The target was a Crp/Fnr family transcriptional regulator from Microvirga: MAQVVNASHRSNRLLAALEPEDFAAIEPHLELVELTRGQILYDAGELISHAYFLHNAIISLVNIMEDGSTNEVVTYGREGVAGLLSALVTREAFGRYIVQVAGTASRIAFERLNEVRITCPSLQLLIMRYVEAFIAQMFQTLSCNALHPVEARCCRWILSMHDRVDGDTLPLTHEVLAEMLGVQRSTVSVVARTLQTAGLIQQGRGTITVTDRAGLEGAACECYGKIRRVYQRLLPCTYPQPPPK

The starting design was a 72-residue minibinder: DDDDEIDELIDEIEDEADKVKENGDIEDYYELIRLLIKLLYLATQNKDALKDFASKQDKLIEIIQSFFQSYS

Computed backbone of the complex, before any changes:
């Protein structure tokens, strides 16, 4: 099977924003790949060799601290590209890249991406805008994880995932939430029950369904809105946005 | 001490952001990004480093917003 799905490179929002000439320049270097849930693309300290322009797959970058505890740094979906930041300047992954939602991506060897960037000014500009928004997201997320209550952070994380998937049902487990929030699984169980009792979510087998999006936005920390506004300003028309309710 | 190292790095980041504003050179832009990644690495070593970073992020956000506004 040469191609796994009818996925298109242009289902990634950054690639879709390219002018036809720039897309034609990068396309020969793109490889369609399948990503499976729980797959680890890179662990901390590993050499980054490829960037992944996501279609419907979702990847999280997870920080692993000296004591072994973990927390979220950032999440990538169809608006973004995984591995780009570290590959541009350091070549080493500073955290674990883990596939949260299975799907496809367009991957490109770092060397080929650099060659195309030099000759394609609109691609270079788009990448610079993305890197700026992405760095702001990373810093805001790290500060949020240090300063804000777990229930509000959980709402922010669920909203972040909801922005990146089609539909309201998210393939999220308590184990994944605990890893992202840097808390025990028992803490996640209490938080999720509270949100469900409040009518904000509905839990299923390995899933969380958003049932009151506006209520979740009201319960989330301010960081959700700050991150969303940065992307909307820097990357208009590429930021994933579910319909308002 | 982690406090001093993070403060020094934020100052380096501010200086490098000023160079990018003055020159617009792509190599200065890459150096700015490298310093930002180095700061993320330092801030993520342990919980004390993360809390220290969080207490100083307002200055960093101001630097980032001031720099990135020039690209808007």
């Amino acid at each position: 099977m040469a191609q796994v799905v009818n996925a298109s490179h242009r289902s990634n929002r950054l690639l879709a924003a390219l002018e036809p000439e720039d897309f034609a320049a990068i396309e020969p270097h793109l490889e369609l790949v399948e990503l499976t849930r729980g797959q680890i693309l890179y662990d901390a300290g590993e050499l980054i060799s490829h960037a992944y322009f996501l279609h419907n797959a979702i990847i999280s970058l997870v920080n692993i601290m000296e004591d072994g505890s973990t927390n979220e740094v950032v999440t990538y979906g169809r608006e973004g590209v995984a591995g780009l930041l570290s590959a541009l300047v350091t070549r080493e992954a500073f955290g674990r890249y883990i596939v949260q939602v299975a799907g496809t991506a367009s991957r490109i060897a770092f060397e080929r991406l650099n060659e195309v960037r030099i000759t394609c000014p609109s691609l270079q500009l788009l990448i610079m805008r993305y890197v700026e928004a992405f760095i702001a997201q990373m810093f805001q997320t790290l500060s949020c994880n240090a300063l804000h209550p777990v229930e509000a952070r959980c709402c922010r994380w669920i909203l972040s995932m909801h922005d990146r998937v089609d539909g309201d049902t998210l393939p999220l487990t308590h184990e994944v939430l605990a890893e992202m929030l840097g808390v025990q699984r028992s803490t996640v169980s209490v938080v999720a029950r509270t949100l469900q009792t409040a009518g904000l979510i509905q839990q299923g087998r390995g899933t969380i369904t958003v049932t009151d999006r506006a209520g979740l936005e009201g319960a989330a920390c301010e960081c959700y809105g700050k991150i969303r506004r940065v992307y909307q300003r820097l990357l208009p028309c590429t930021y994933p946005q579910p319909p308002p309710k | 001490d982690d406090d001093d190292e993070i403060d020094e790095l934020i100052d380096e980041i501010e200086d490098e952001a000023d160079k990018v504003k003055e020159n617009g050179d792509i190599e200065d832009y890459y150096e700015l990004i490298r310093l930002l990644i180095k700061l993320l690495y330092l801030a993520t070593q342990n919980k004390d480093a993360l809390k220290d970073f969080a207490s100083k992020q307002d200055k960093l956000i101001e630097i980032i917003q001031s720099f990135f506004q020039s690209y808007s």

The site was largely helical. The binder's second helix laid Ile33, Leu36, Ile37 and Leu40 across a hydrophobic surface that included target Leu85, Val89, Ile135, Met138 and Phe139. Its third helix also gathered around target Phe139 and covered Leu142, Ser143, Ala146 and Leu147. The target's Met65 and Glu66 marked one edge of the site, and its Glu132 faced the binder's C-terminal loop at the other. All structures and effects on binding described here were computed, not measured.

## Candidate 1: Y41H/Q57K

In the starting design, binder Tyr41 rested against target Phe94, and binder Gln57 against target Ser143. With both replaced, the candidate was expected to be a stronger binder and became the running best. His41 kept the Phe94 contact, while Lys57 reached target Phe139 as well as Ser143. Lysine's long aliphatic stem may have added enough packing to offset the nearby positive charge of target Lys226, although neither substitution was tested alone.

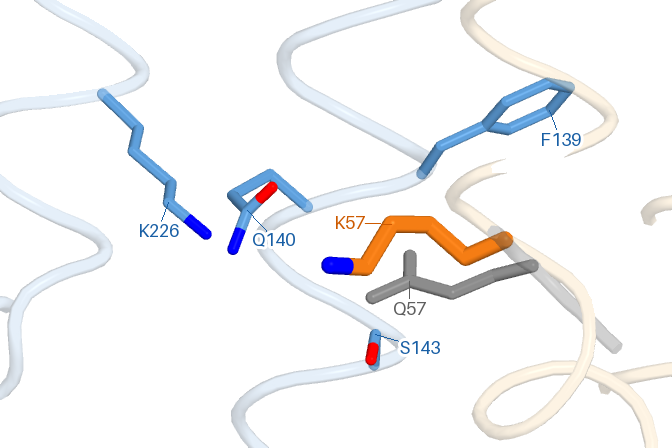
Q57K beside target Phe139, Gln140, Ser143 and Lys226, with the old side chain gray, the new one orange and target residues blue. Only one of the repeated predictions is pictured each time, with dashes for its possible hydrogen bonds; the text goes by what most predictions agree on, which may be fewer bonds.

## Candidate 2: I61L

Ile61, on the binder's third helix, touched target Phe139. Leucine here was predicted to make a stronger binder, and it was carried forward. It met target Ala136 in addition to Phe139, so moving the branch point one carbon outward probably improved the fit. Leucine also tends to suit a helix better.

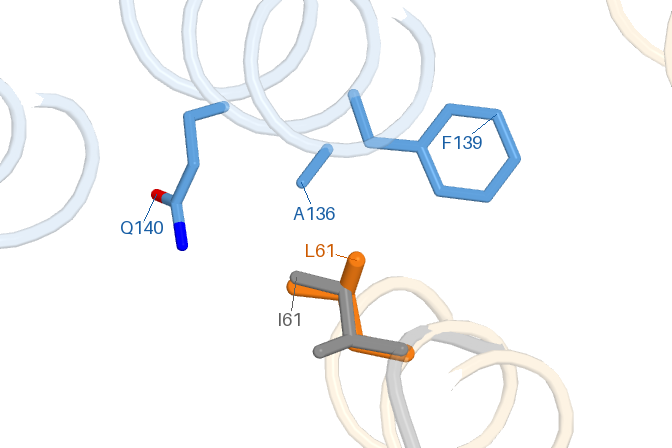
I61L with target Ala136, Phe139 and Gln140.

## Candidate 3: F68Y

This substitution added a hydroxyl to binder Phe68, a loop residue lying against target Glu132. Expected binding was about the same, and the running best stood. Tyr68 spread onto target Met128, Arg129 and Leu234, and binder Ser66 gained a backbone hydrogen bond to Glu132. The contacts did not explain why this broader footprint brought no benefit.

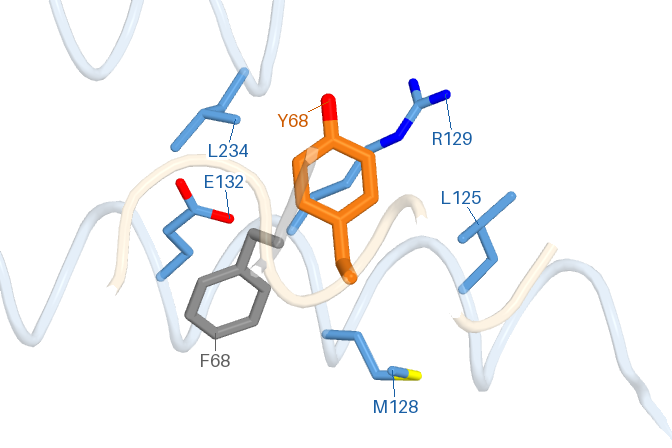
F68Y among target Leu125, Met128, Arg129, Glu132 and Leu234.

## Candidate 4: A54V

The methyl group of binder Ala54 sat against target Ser143 and Leu147. The valine candidate was expected to be a much weaker binder and was dropped. Val54 retained only Leu147, and a new salt bridge from binder Lys47 to target Asp67 did not compensate. A beta-branched side chain was probably too bulky for such a close approach between helices.

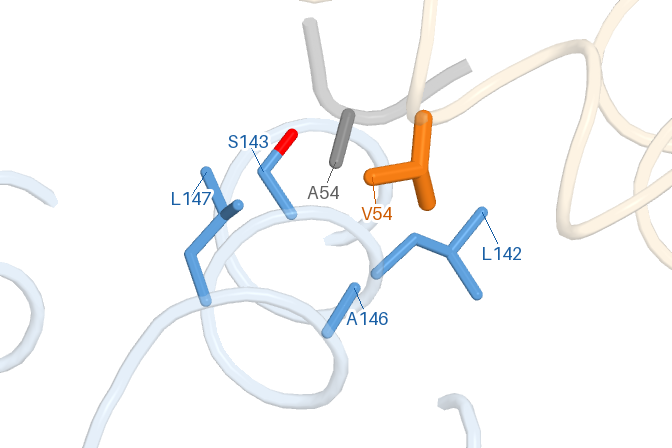
A54V facing target Leu142, Ser143, Ala146 and Leu147.

## Candidate 5: N46M

Asn46, in the loop between the binder's second and third helices, only grazed target Met65 and Glu66. The prediction for methionine was a weaker binder, so asparagine stayed. Met46 was just as peripheral, though binder Arg34 gained a hydrogen bond to the backbone of target Val89. The contacts offered no clear cause; asparagine may simply have suited the turn better.

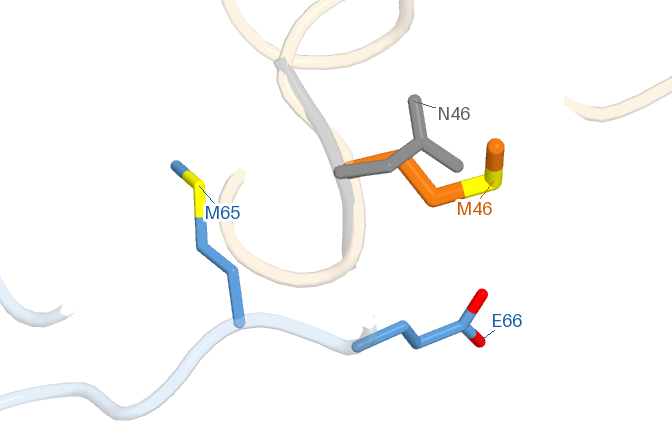
N46M near target Met65 and Glu66.

## Candidate 6: L50S/F68R

Binder Leu50 nestled among target Met65, Leu142 and Ala146, while binder Phe68 leaned on target Glu132. Changing both was expected to give a weaker binder, and neither change was kept. Ser50 scarcely reached Met65 and Ala146. Arg68 formed a salt bridge with Glu132 and touched target Leu234, but came close to the like charge of target Arg233. Lost hydrophobic burial, repulsion or both could have been responsible.

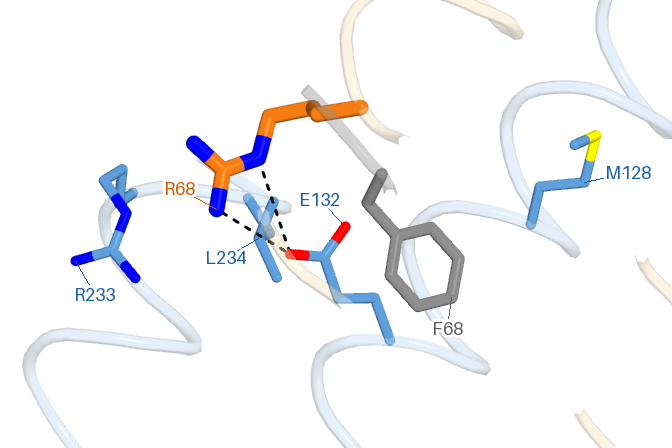
F68R with target Met128, Glu132, Arg233 and Leu234.

## Candidate 7: I26V/Q45K

Binder Ile26 brushed target Gln124, and binder Gln45 lay against target Glu66, their backbones joined by a hydrogen bond. The pair of substitutions left predicted binding essentially unchanged and was not adopted. Val26 made no lasting contact, while Lys45 preserved the Glu66 interactions, plausibly because a main-chain bond depends little on the side chain.

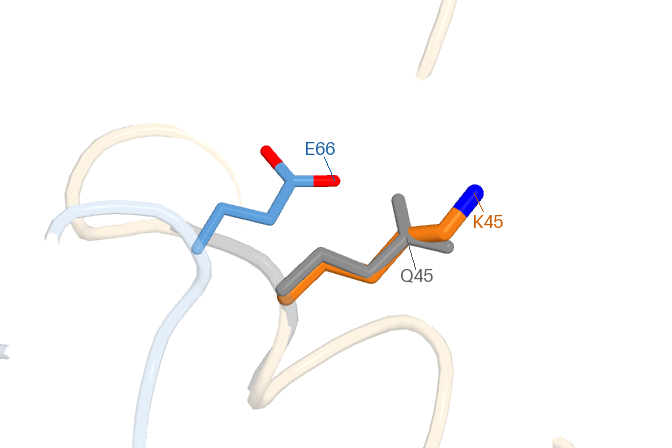
Q45K next to target Glu66.

## Candidate 8: K51L

Lys51 of the binder made only glancing contact with target Ala146. With leucine, the candidate was expected to bind about as well as the running best, which was retained. Leu51 settled more fully onto Ala146, but covering so small a group at the rim probably offered little.

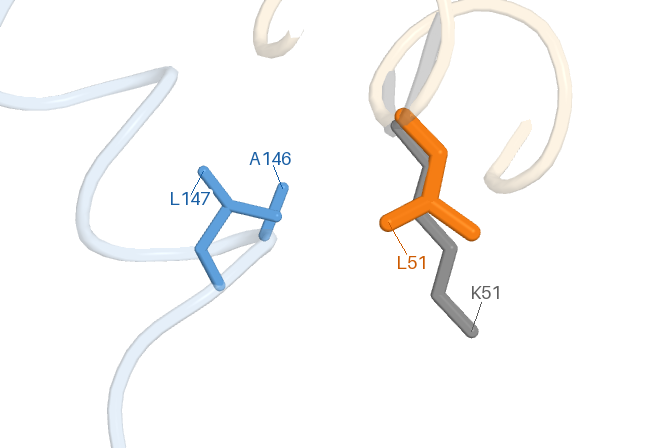
K51L alongside target Ala146 and Leu147.

## Candidate 9: L50M

Binder Leu50, in contact with target Met65, Leu142 and Ala146, was now changed alone. Neither a stronger nor a weaker binder was expected, and leucine remained. Met50 held on to Met65 and Leu142 and traded Ala146 for target Asn145. A flexible hydrophobic chain of similar size could apparently do the same job.

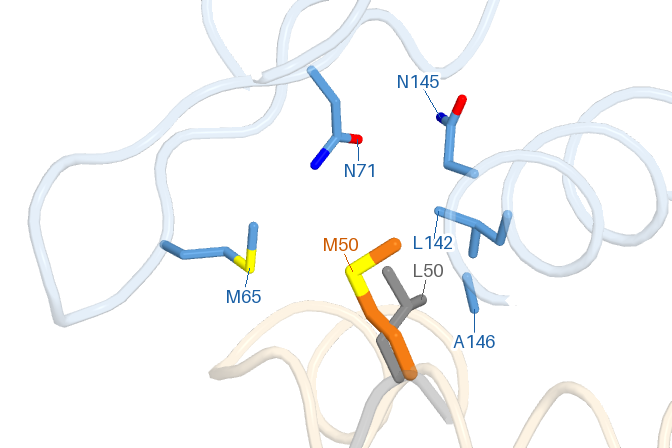
L50M amid target Met65, Asn71, Leu142, Asn145 and Ala146.

## Candidate 10: L50F

Here an aromatic ring replaced binder Leu50 against the same target residues, Met65, Leu142 and Ala146. A much weaker binder was predicted, and the candidate was set aside. Phe50 kept those neighbors and added target Asn145, but binder Lys57 lost its contact with target Phe139 and a hydrogen bond to target Gln140. Binder Tyr71 also left target Met128. The rigid ring may have shifted the third helix in a way that pliable methionine did not.

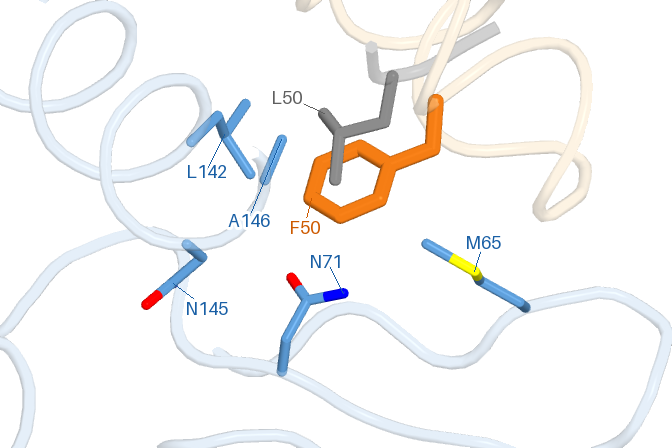
L50F with target Met65, Asn71, Leu142, Asn145 and Ala146.

## Candidate 11: F68T

Binder Phe68, whose ring could offer target Glu132 no conventional hydrogen bond, was changed to threonine. This candidate was expected to be a stronger binder and took over as the running best. Thr68 hydrogen-bonded to Glu132 through both side chain and backbone, and touched target Met128. Elsewhere in the binder, Ser66 gained a backbone hydrogen bond to Glu132, Ile26 met Met128, and Lys47 formed a salt bridge with target Asp67. A hydroxyl close to the main chain, unlike tyrosine's distant one, probably helped the loop close around the carboxylate.

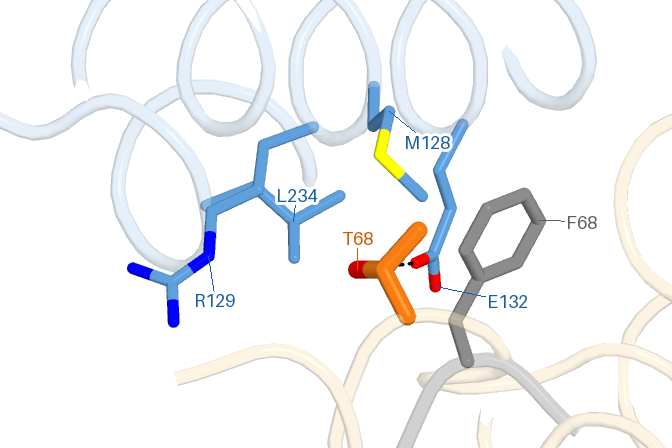
F68T beside target Met128, Arg129, Glu132 and Leu234.

## Candidate 12: I64Y

Ile64 belonged to the binder's cluster around target Phe139. Tyrosine was expected to make a weaker binder than the new running best and was discarded. Tyr64 lay against target Glu132 and Ile135 instead, and binder Phe67 lost its backbone hydrogen bond to Glu132. The recently gained contacts of binder Ile26 and Lys47 also disappeared. The larger ring seemed to abandon Phe139 and intrude on the loop.

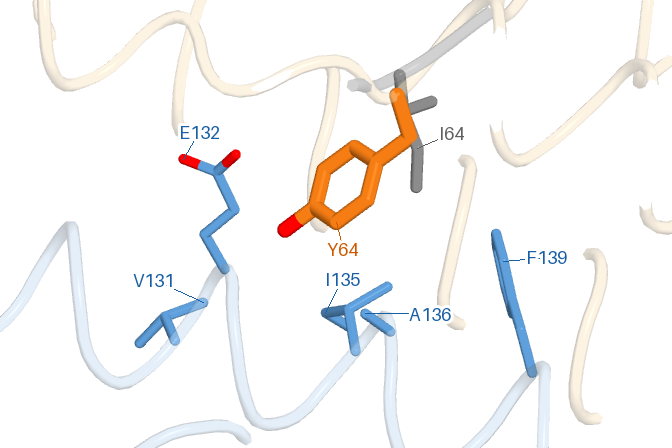
I64Y among target Val131, Glu132, Ile135, Ala136 and Phe139.

## Candidate 13: Y30L/A54I

Binder Tyr30 hydrogen-bonded to target Arg117, and binder Ala54 abutted target Ser143 and Leu147. The doubly substituted candidate was expected to be a far weaker binder and went no further. Leu30 exchanged the hydrogen bond for contact with target Val89. Ile54 kept alanine's neighbors, but binder Leu36 came away from target Ile135 and Phe139, and binder Gln45 lost its backbone bond to target Glu66. Crowding at position 54 would fit the valine result, though Y30L may have contributed.

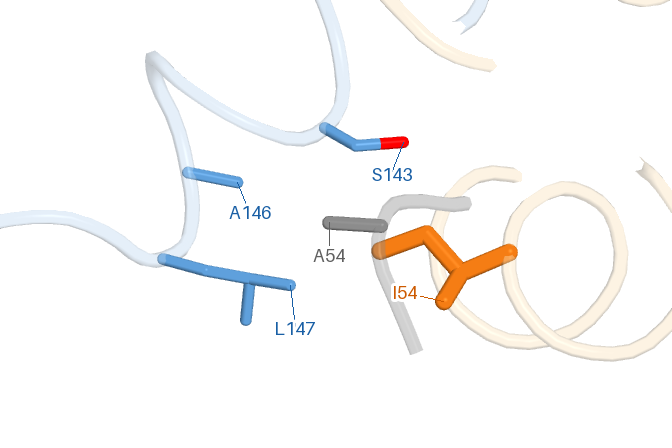
A54I facing target Ser143, Ala146 and Leu147.

## Candidate 14: I26F

In the running best, binder Ile26 rested on target Met128. Phenylalanine made no appreciable difference to expected binding, so isoleucine was kept. The ring found only the same methionine, suggesting that this edge position had room for bulk but little use for it.

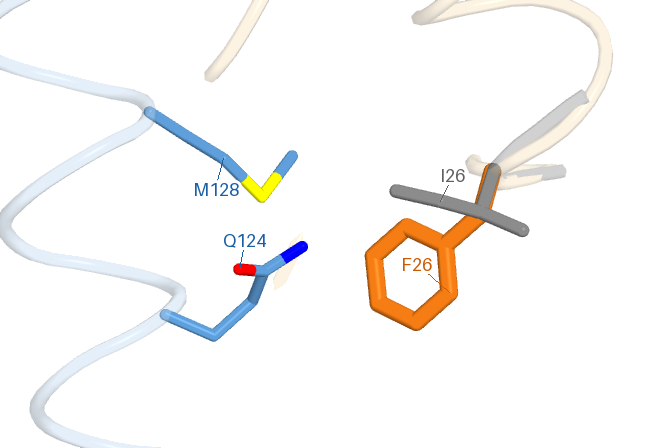
I26F near target Gln124 and Met128.

## Candidate 15: L60W

Binder Leu60 was another neighbor of target Phe139. The tryptophan candidate was expected to be a comparable binder and did not displace the running best. Trp60 reached target Ser143 as well, and binder Tyr29 gained a hydrogen bond to target Glu132, but binder Ile26, Thr44 and Ala54 each lost an interaction. Gains and losses may have cancelled.

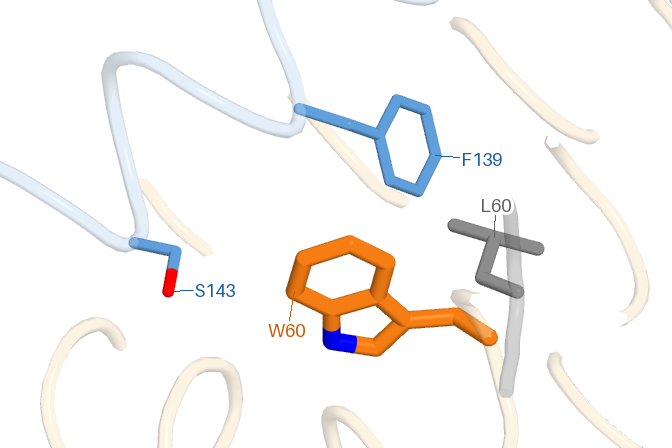
L60W with target Phe139 and Ser143.

## The final design and what the target wants

The best design overall was candidate 11, carrying Y41H/Q57K/I61L/F68T, and it was expected to be a much stronger binder than the start, with a confidently modelled interface: DDDDEIDELIDEIEDEADKVKENGDIEDYYELIRLLIKLLHLATQNKDALKDFASKKDKLLEIIQSFTQSYS

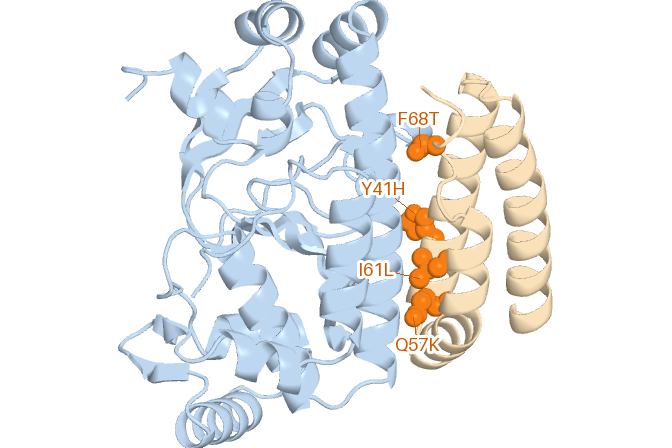
The final complex, with the target pale blue, the binder pale orange and side chains that differ from the start as orange spheres.

The predictions favored a hydrophobic center around target Phe139, supplied by binder Leu36, Leu40, Phe53, Leu60, Leu61 and Ile64. Leucine was preferred to isoleucine at 61 and isoleucine to tyrosine at 64, while position 60 tolerated tryptophan. Binder Lys57, lying on Phe139 and hydrogen-bonding to target Gln140, was favored jointly with His41 against target Phe94.

Toward one edge, the predictions favored a medium-sized, nonaromatic hydrophobic residue at binder position 50, either leucine or methionine, and a small alanine at 54. At the other, they favored threonine at 68, in a loop that hydrogen-bonded to target Glu132. Greater hydrophobic surface at binder positions 26 and 51 brought no predicted gain. The changes to avoid were beta-branched bulk at 54, aromatic rings at 50 or 64, and methionine in place of Asn46.